The target is the cupin domain of the cupin fold metalloprotein WbuC: MSRVELINQAMLAELSAGAASSPRLRKNLNFHPANESPCHRMLNALQPGTYVQPHCHTEAGKDESIVVLSGKFGCLIFDEAGKVIQACTLQAGGENSGINIPLGVFHSLVALAPDSVFFESKQGPWSPLAEHERGAWAPREGEAGWQDYLAFMLSHF

The starting binder is a 120-residue nanobody (VHH): QVQLVESGGGVVQPGRSLRLSCAASGFTLSDYNSGWYRQAPGKQRELVASILPDGSIINYADSVKGRFTISRDNSKNTMYLQMNSLKPEDTAVYYCATFTVSGGKFSSYWGQGTQVTVSS

A model of the two together, with the target as the first chain:
């Protein structure tokens, strides 16, 4: 039997601590039972230093909403050539608490505070990004130059 | 030849000031996103301050707001960081950096760094 779970400060803190001890400095918690589930709902914890390659989603239903629960994020929107066309901060209780990202829109996030966590919802099933969905101008996670690209993204905040 | 050269680091007591300079050659500094970054021993490199090409957008890390000021003198192709009310936690190597996207690929240029030590 599934149980009701509260999204509370203890859950967020545990997830953020897990992110801090992860080599990628990030950790998610899925509320959906499997990658094949039709409705994905999850928490994502990022620590400062986490690199998220700019990317988009093009499959129908993969548009996504993000709502910040703790910490602070910088969100960047890119055109198809890699130019930053919008930069905004997201913070619970701040001017912007979240963002809704349409299909085909290139974006990335940076953690601006320790213990930053957001809630994310999008349609399943999970699938890996296609090559055209990755920002070709930016290094992949772990590829040479990724730290410098993260430094570039941070310069907007 | 693209080059960034930092200067102005040193050892100072808490509460004092330093001014860092970053002289650019081989490109026009004001055409690109530029900034100051710092790295303390055992810590990740962090943004301190940045200035975007039009100069109207200037960003600071929360830890330095109100104490540090970034500026750019386009006639000298030089970027500055005025650091007031220095604290021991400001001790780090300070780097200037400039970022480009050319030919569909990101590139970065960094100076060699200048040491700032704040000790009581």

Numbering runs sequentially along each chain, with no antibody scheme, so any residue above 120 is the target's. All structures and outcomes here are computed rather than measured, and real binding may differ.

The site centres on the target's C-terminal helix, from D148 to H156, with neighbouring loop residues A136, W137 and F157. The nanobody's CDR3 and framework surround D148, A151 and F152, while CDR1 and CDR2 reach the end of the helix. Each design modifies the baseline, the best sequence so far.

The first design is S50→R + F99→K. In CDR2, S50 rests against target S155 and hydrogen-bonds to its backbone, while F99 in CDR3 lies on A151 and F152. The result is a large predicted loss, with no reliable binding pose. Arginine may be too long for the serine's space, and lysine would bring a charge onto a nonpolar patch.

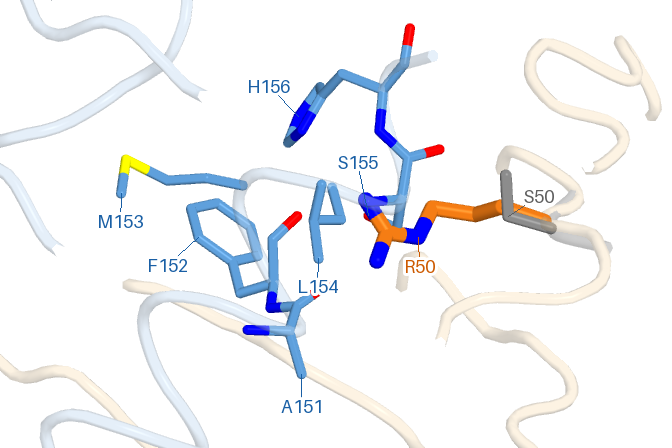
S50→R overlaid on the baseline pose near target A151 to H156, with the old side chain gray, the new one orange and target residues blue. Here and below, any dashes link polar atoms that lie close in one sampled model; only those that persist from model to model count as bonds in the text.

Next comes L52→I + F106→E. Binder L52 has no consistent contact, whereas F106 sits against target D148, Y149 and F152 and shares a backbone hydrogen bond with W137. The pair is predicted to diminish binding sharply, leaving the nanobody's placement uncertain. Glutamate is the likelier cause, since it removes an aromatic ring and puts a negative charge beside D148.

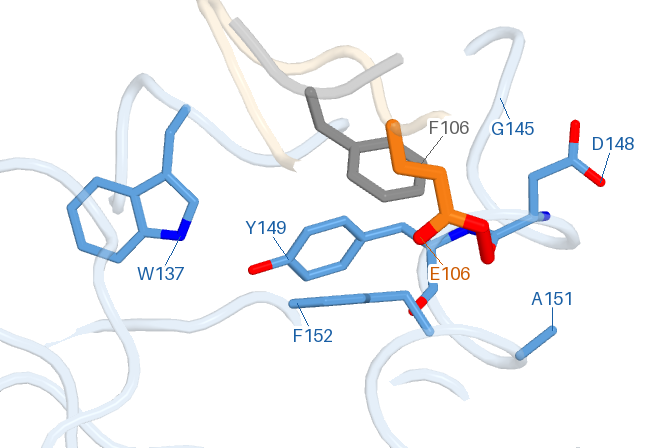
F106→E among target W137, D148, Y149 and F152.

F99→M + F106→M replaces both binder rings, which between them cover target D148, Y149, A151 and F152. This design underperforms badly in silico and yields no convincing complex. Methionine is also hydrophobic, so the surface probably needs a flat, rigid ring at one or both positions.

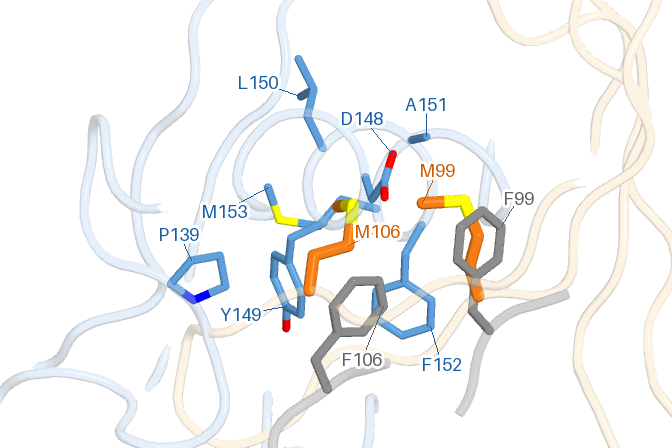
F99→M + F106→M overlaid on the baseline pose by target D148, Y149, A151 and F152.

In N59→I + F99→R, the CDR2 asparagine being replaced touches target F157 and hydrogen-bonds to the H156 backbone, and F99 covers A151 and F152. A large predicted loss follows, without a dependable pose. Isoleucine's side chain cannot hydrogen-bond, and arginine puts charge where a ring was; either could be responsible.

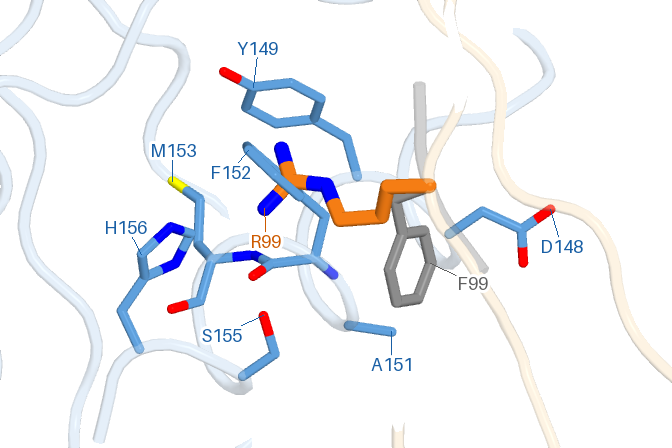
F99→R overlaid on the baseline pose near target D148, A151 and F152.

S30→I + D54→E changes a CDR1 and a CDR2 residue, neither in steady contact with the target. It is predicted to boost binding and becomes the baseline. The new residues also stay off the target, but binder N33 gains a hydrogen bond to target S155. A shift in the loops is plausible, though neither substitution can be credited alone.

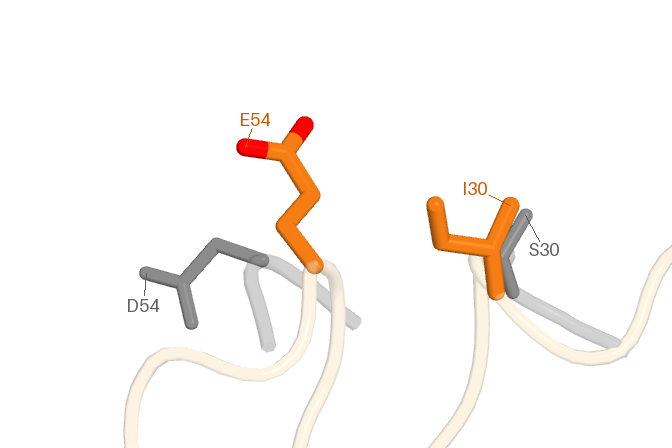
S30→I + D54→E, with no target residue near enough to draw.

N33→L + K105→W follows. Binder N33 now hydrogen-bonds to target S155 and H156, and K105 bonds to the A136 backbone while leaning on W137. The predicted loss is large, and no trustworthy pose emerges. Leucine may suit the polar helix end poorly, or tryptophan may crowd the target loop.

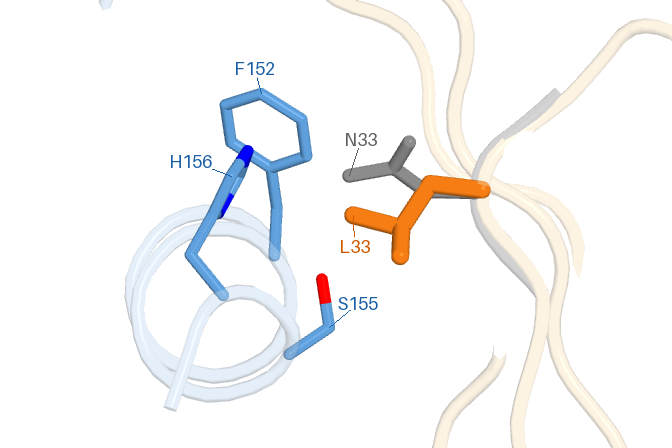
N33→L overlaid on the baseline pose beside target F152, S155 and H156.

With L52→E + F99→I, the binder gives up a leucine that now rests on target H156 and the ring over A151 and F152. The design underperforms the baseline by a wide margin in silico and cannot be placed reliably. Branched isoleucine probably cannot reproduce the ring's broad face, and glutamate may add a cost of its own.

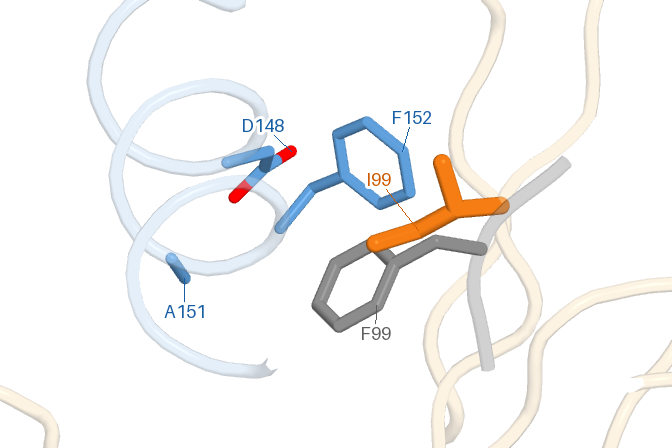
F99→I next to target D148, A151 and F152.

N59→F + S108→Y puts rings at opposite ends of the site. In this baseline, N59 touches target F157 and bonds to the S155 backbone, while S108 in CDR3 sits against D148 and hydrogen-bonds to it. Binding is predicted to diminish greatly, with no settled pose. Both positions may lack room for so large a side chain.

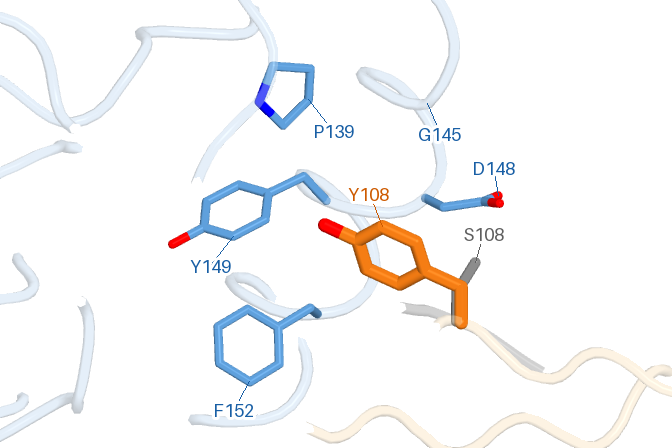
S108→Y overlaid on the baseline pose near target G145, D148 and Y149.

P53→A + I58→K alters two CDR2 residues without consistent target contacts. It brings a large predicted gain, and both substitutions join the baseline. Neither new residue engages the target, and binder N33 loses its hydrogen bonds to S155 and H156, so the contacts do not explain the result. Removing proline might relax the loop, or lysine might suit an exposed position better.

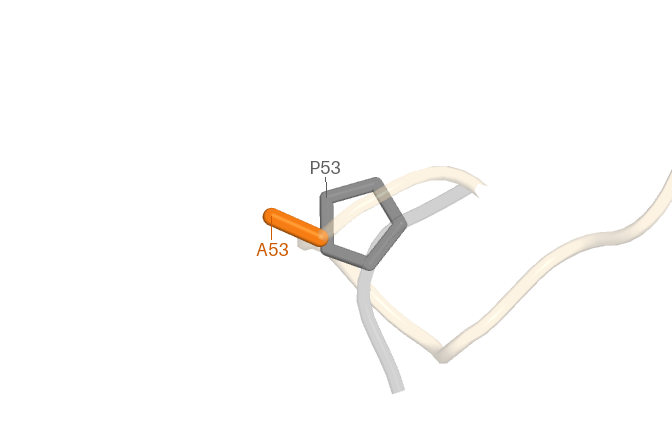
P53→A, with no target residue within drawing range.

N33→D + K105→E introduces acids where N33 now only grazes target F152 and H156, and K105 grazes A136 and W137. The outcome is a predicted loss. D33 keeps the same faint contacts, and E105 brushes only W137. With so little change in contact, added negative charge near a site containing target D148 is a possible cause.

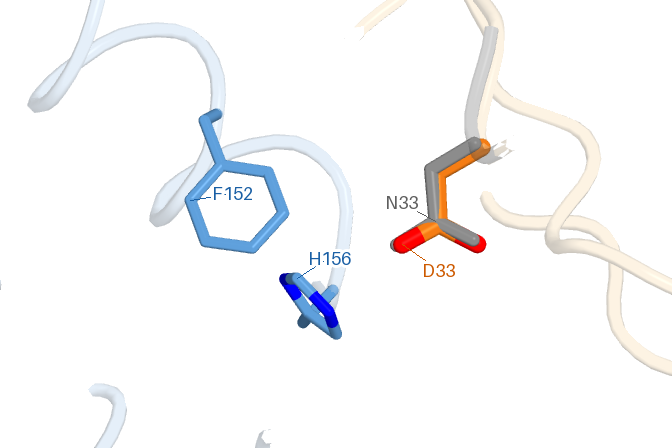
N33→D beside target F152 and H156.

V101→I + F106→Y slightly enlarges two CDR3 residues. V101 brushes target A81, G82 and W137, and F106 has its original contacts. The design underperforms markedly in silico. I101 skims only G82. Y106 keeps the ring packing and bonds to the D148 backbone, but loses the backbone bond to W137, while binder N33 regains its bond to H156. Accommodating the extra hydroxyl or methyl group may displace CDR3, at a cost the new hydrogen bonds do not repay.

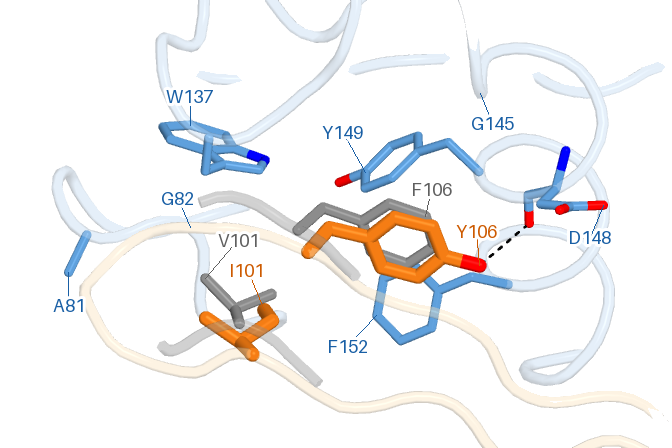
V101→I + F106→Y with target G82, W137, D148, Y149 and F152.

In L52→S + G104→F, the old residues make only glancing contacts, L52 with target S155 and H156, and G104 with A136 and W137. This pair is predicted to diminish binding substantially. S52 loses steady contact, although F104 settles against target E80 and A81 and binder V101 meets F152. Glycine permits backbone angles that other residues resist, so the new packing may come with a strained CDR3.

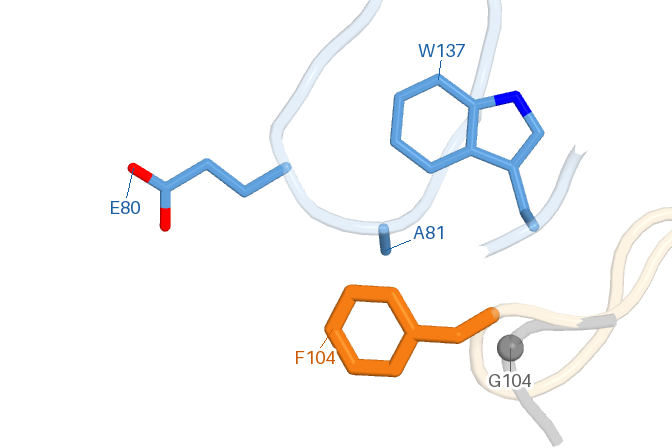
G104→F near target E80, A81 and W137.

F99→Y + F106→L returns to the binder rings covering target D148, Y149, A151 and F152. The result is a steep predicted loss with no reliable pose. Although these are usually conservative substitutions, tyrosine's hydroxyl may be hard to bury here, and leucine may leave part of a ring's space empty.

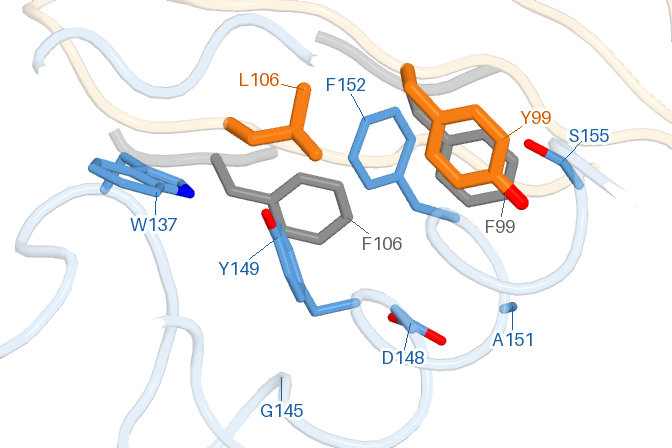
F99→Y + F106→L overlaid on the baseline pose by target D148, Y149, A151 and F152.

L52→S + N59→Q shortens the leucine that grazes target S155 and H156, and lengthens the amide that touches F157 and bonds to the S155 backbone. It underperforms in silico. S52 again has no steady contact, and Q59 lies against H156 and F157 without the hydrogen bond, perhaps because it is too long. The loss is smaller than when L52→S accompanies G104→F, suggesting that the glycine substitution is the more costly partner.

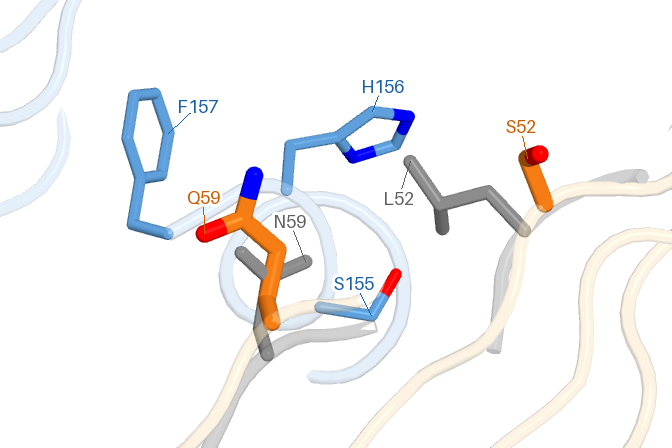
L52→S + N59→Q beside target S155, H156 and F157.

S34→V + T100→R changes a CDR1 and a CDR3 residue that lack steady target contacts. It outperforms the baseline in silico and replaces it. Neither new side chain engages the target, but binder N33 bonds again to S155 and H156, and V101 packs against target G82. Meanwhile, binder R45 loses its salt bridge to D148, S108 its packing there, and F106 its backbone bond to W137. The substitutions may act by repositioning their neighbours, though this mixed exchange does not clearly explain the gain.

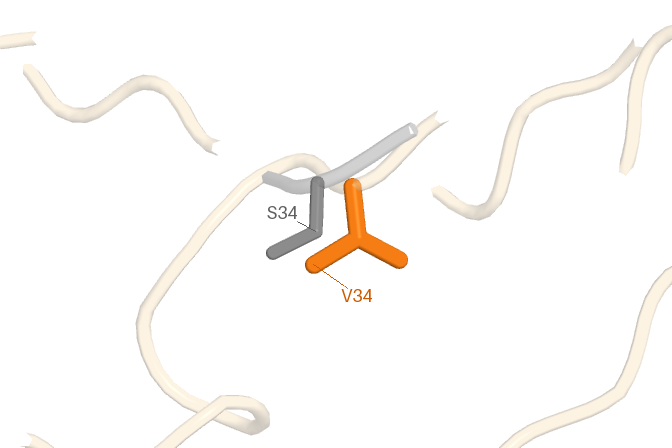
S34→V, with no target residue close enough to show.

N59→V + G104→W replaces the asparagine contacting target S155 and F157, and the glycine skimming target A81, A136 and W137. The predicted loss is large, and the pose becomes uncertain. As with the other substitutions at these positions, losing the short amide or the flexible glycine is a plausible cause.

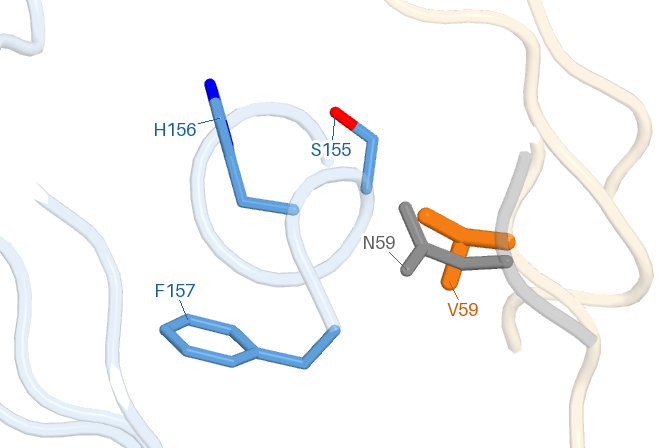
N59→V next to target S155, H156 and F157.

The best design overall carries S30→I + S34→V + P53→A + D54→E + I58→K + T100→R. It has a confidently modelled interface and far outperforms the start in silico: QVQLVESGGGVVQPGRSLRLSCAASGFTLIDYNVGWYRQAPGKQRELVASILAEGSIKNYADSVKGRFTISRDNSKNTMYLQMNSLKPEDTAVYYCATFRVSGGKFSSYWGQGTQVTVSS

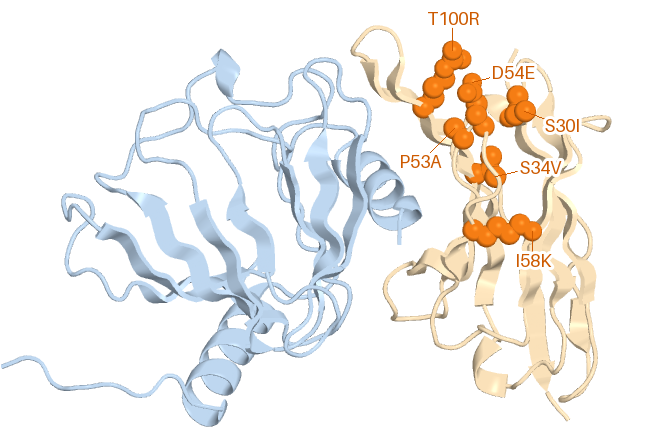
The final complex, with the target pale blue, the binder pale orange and side chains that differ from the start as orange spheres.

Against this target, the predictions favor phenylalanine at binder positions 99 and 106, covering the helix around Y149, A151 and F152. Beside them, binder V101 packs against target G82, W137 and F152. Hydrogen bonds frame this core: binder S108 and W110 reach D148, Y37 the A151 backbone, and Q44 the backbone of target P48. At the helix end, small polar side chains are favored at binder N33, S50 and N59, with L47 and L52 resting on S155 and H156.

The predictions argue against replacing either phenylalanine, putting bulky or hydrophobic residues at the small polar positions, adding a ring at binder G104, or making N33 and K105 both acidic. Because the substitutions come in pairs, each single-position lesson is an inference. Every predicted gain comes from changing loop residues without steady target contacts, so the favored approach is to keep the contacting side chains and vary the positions that support them.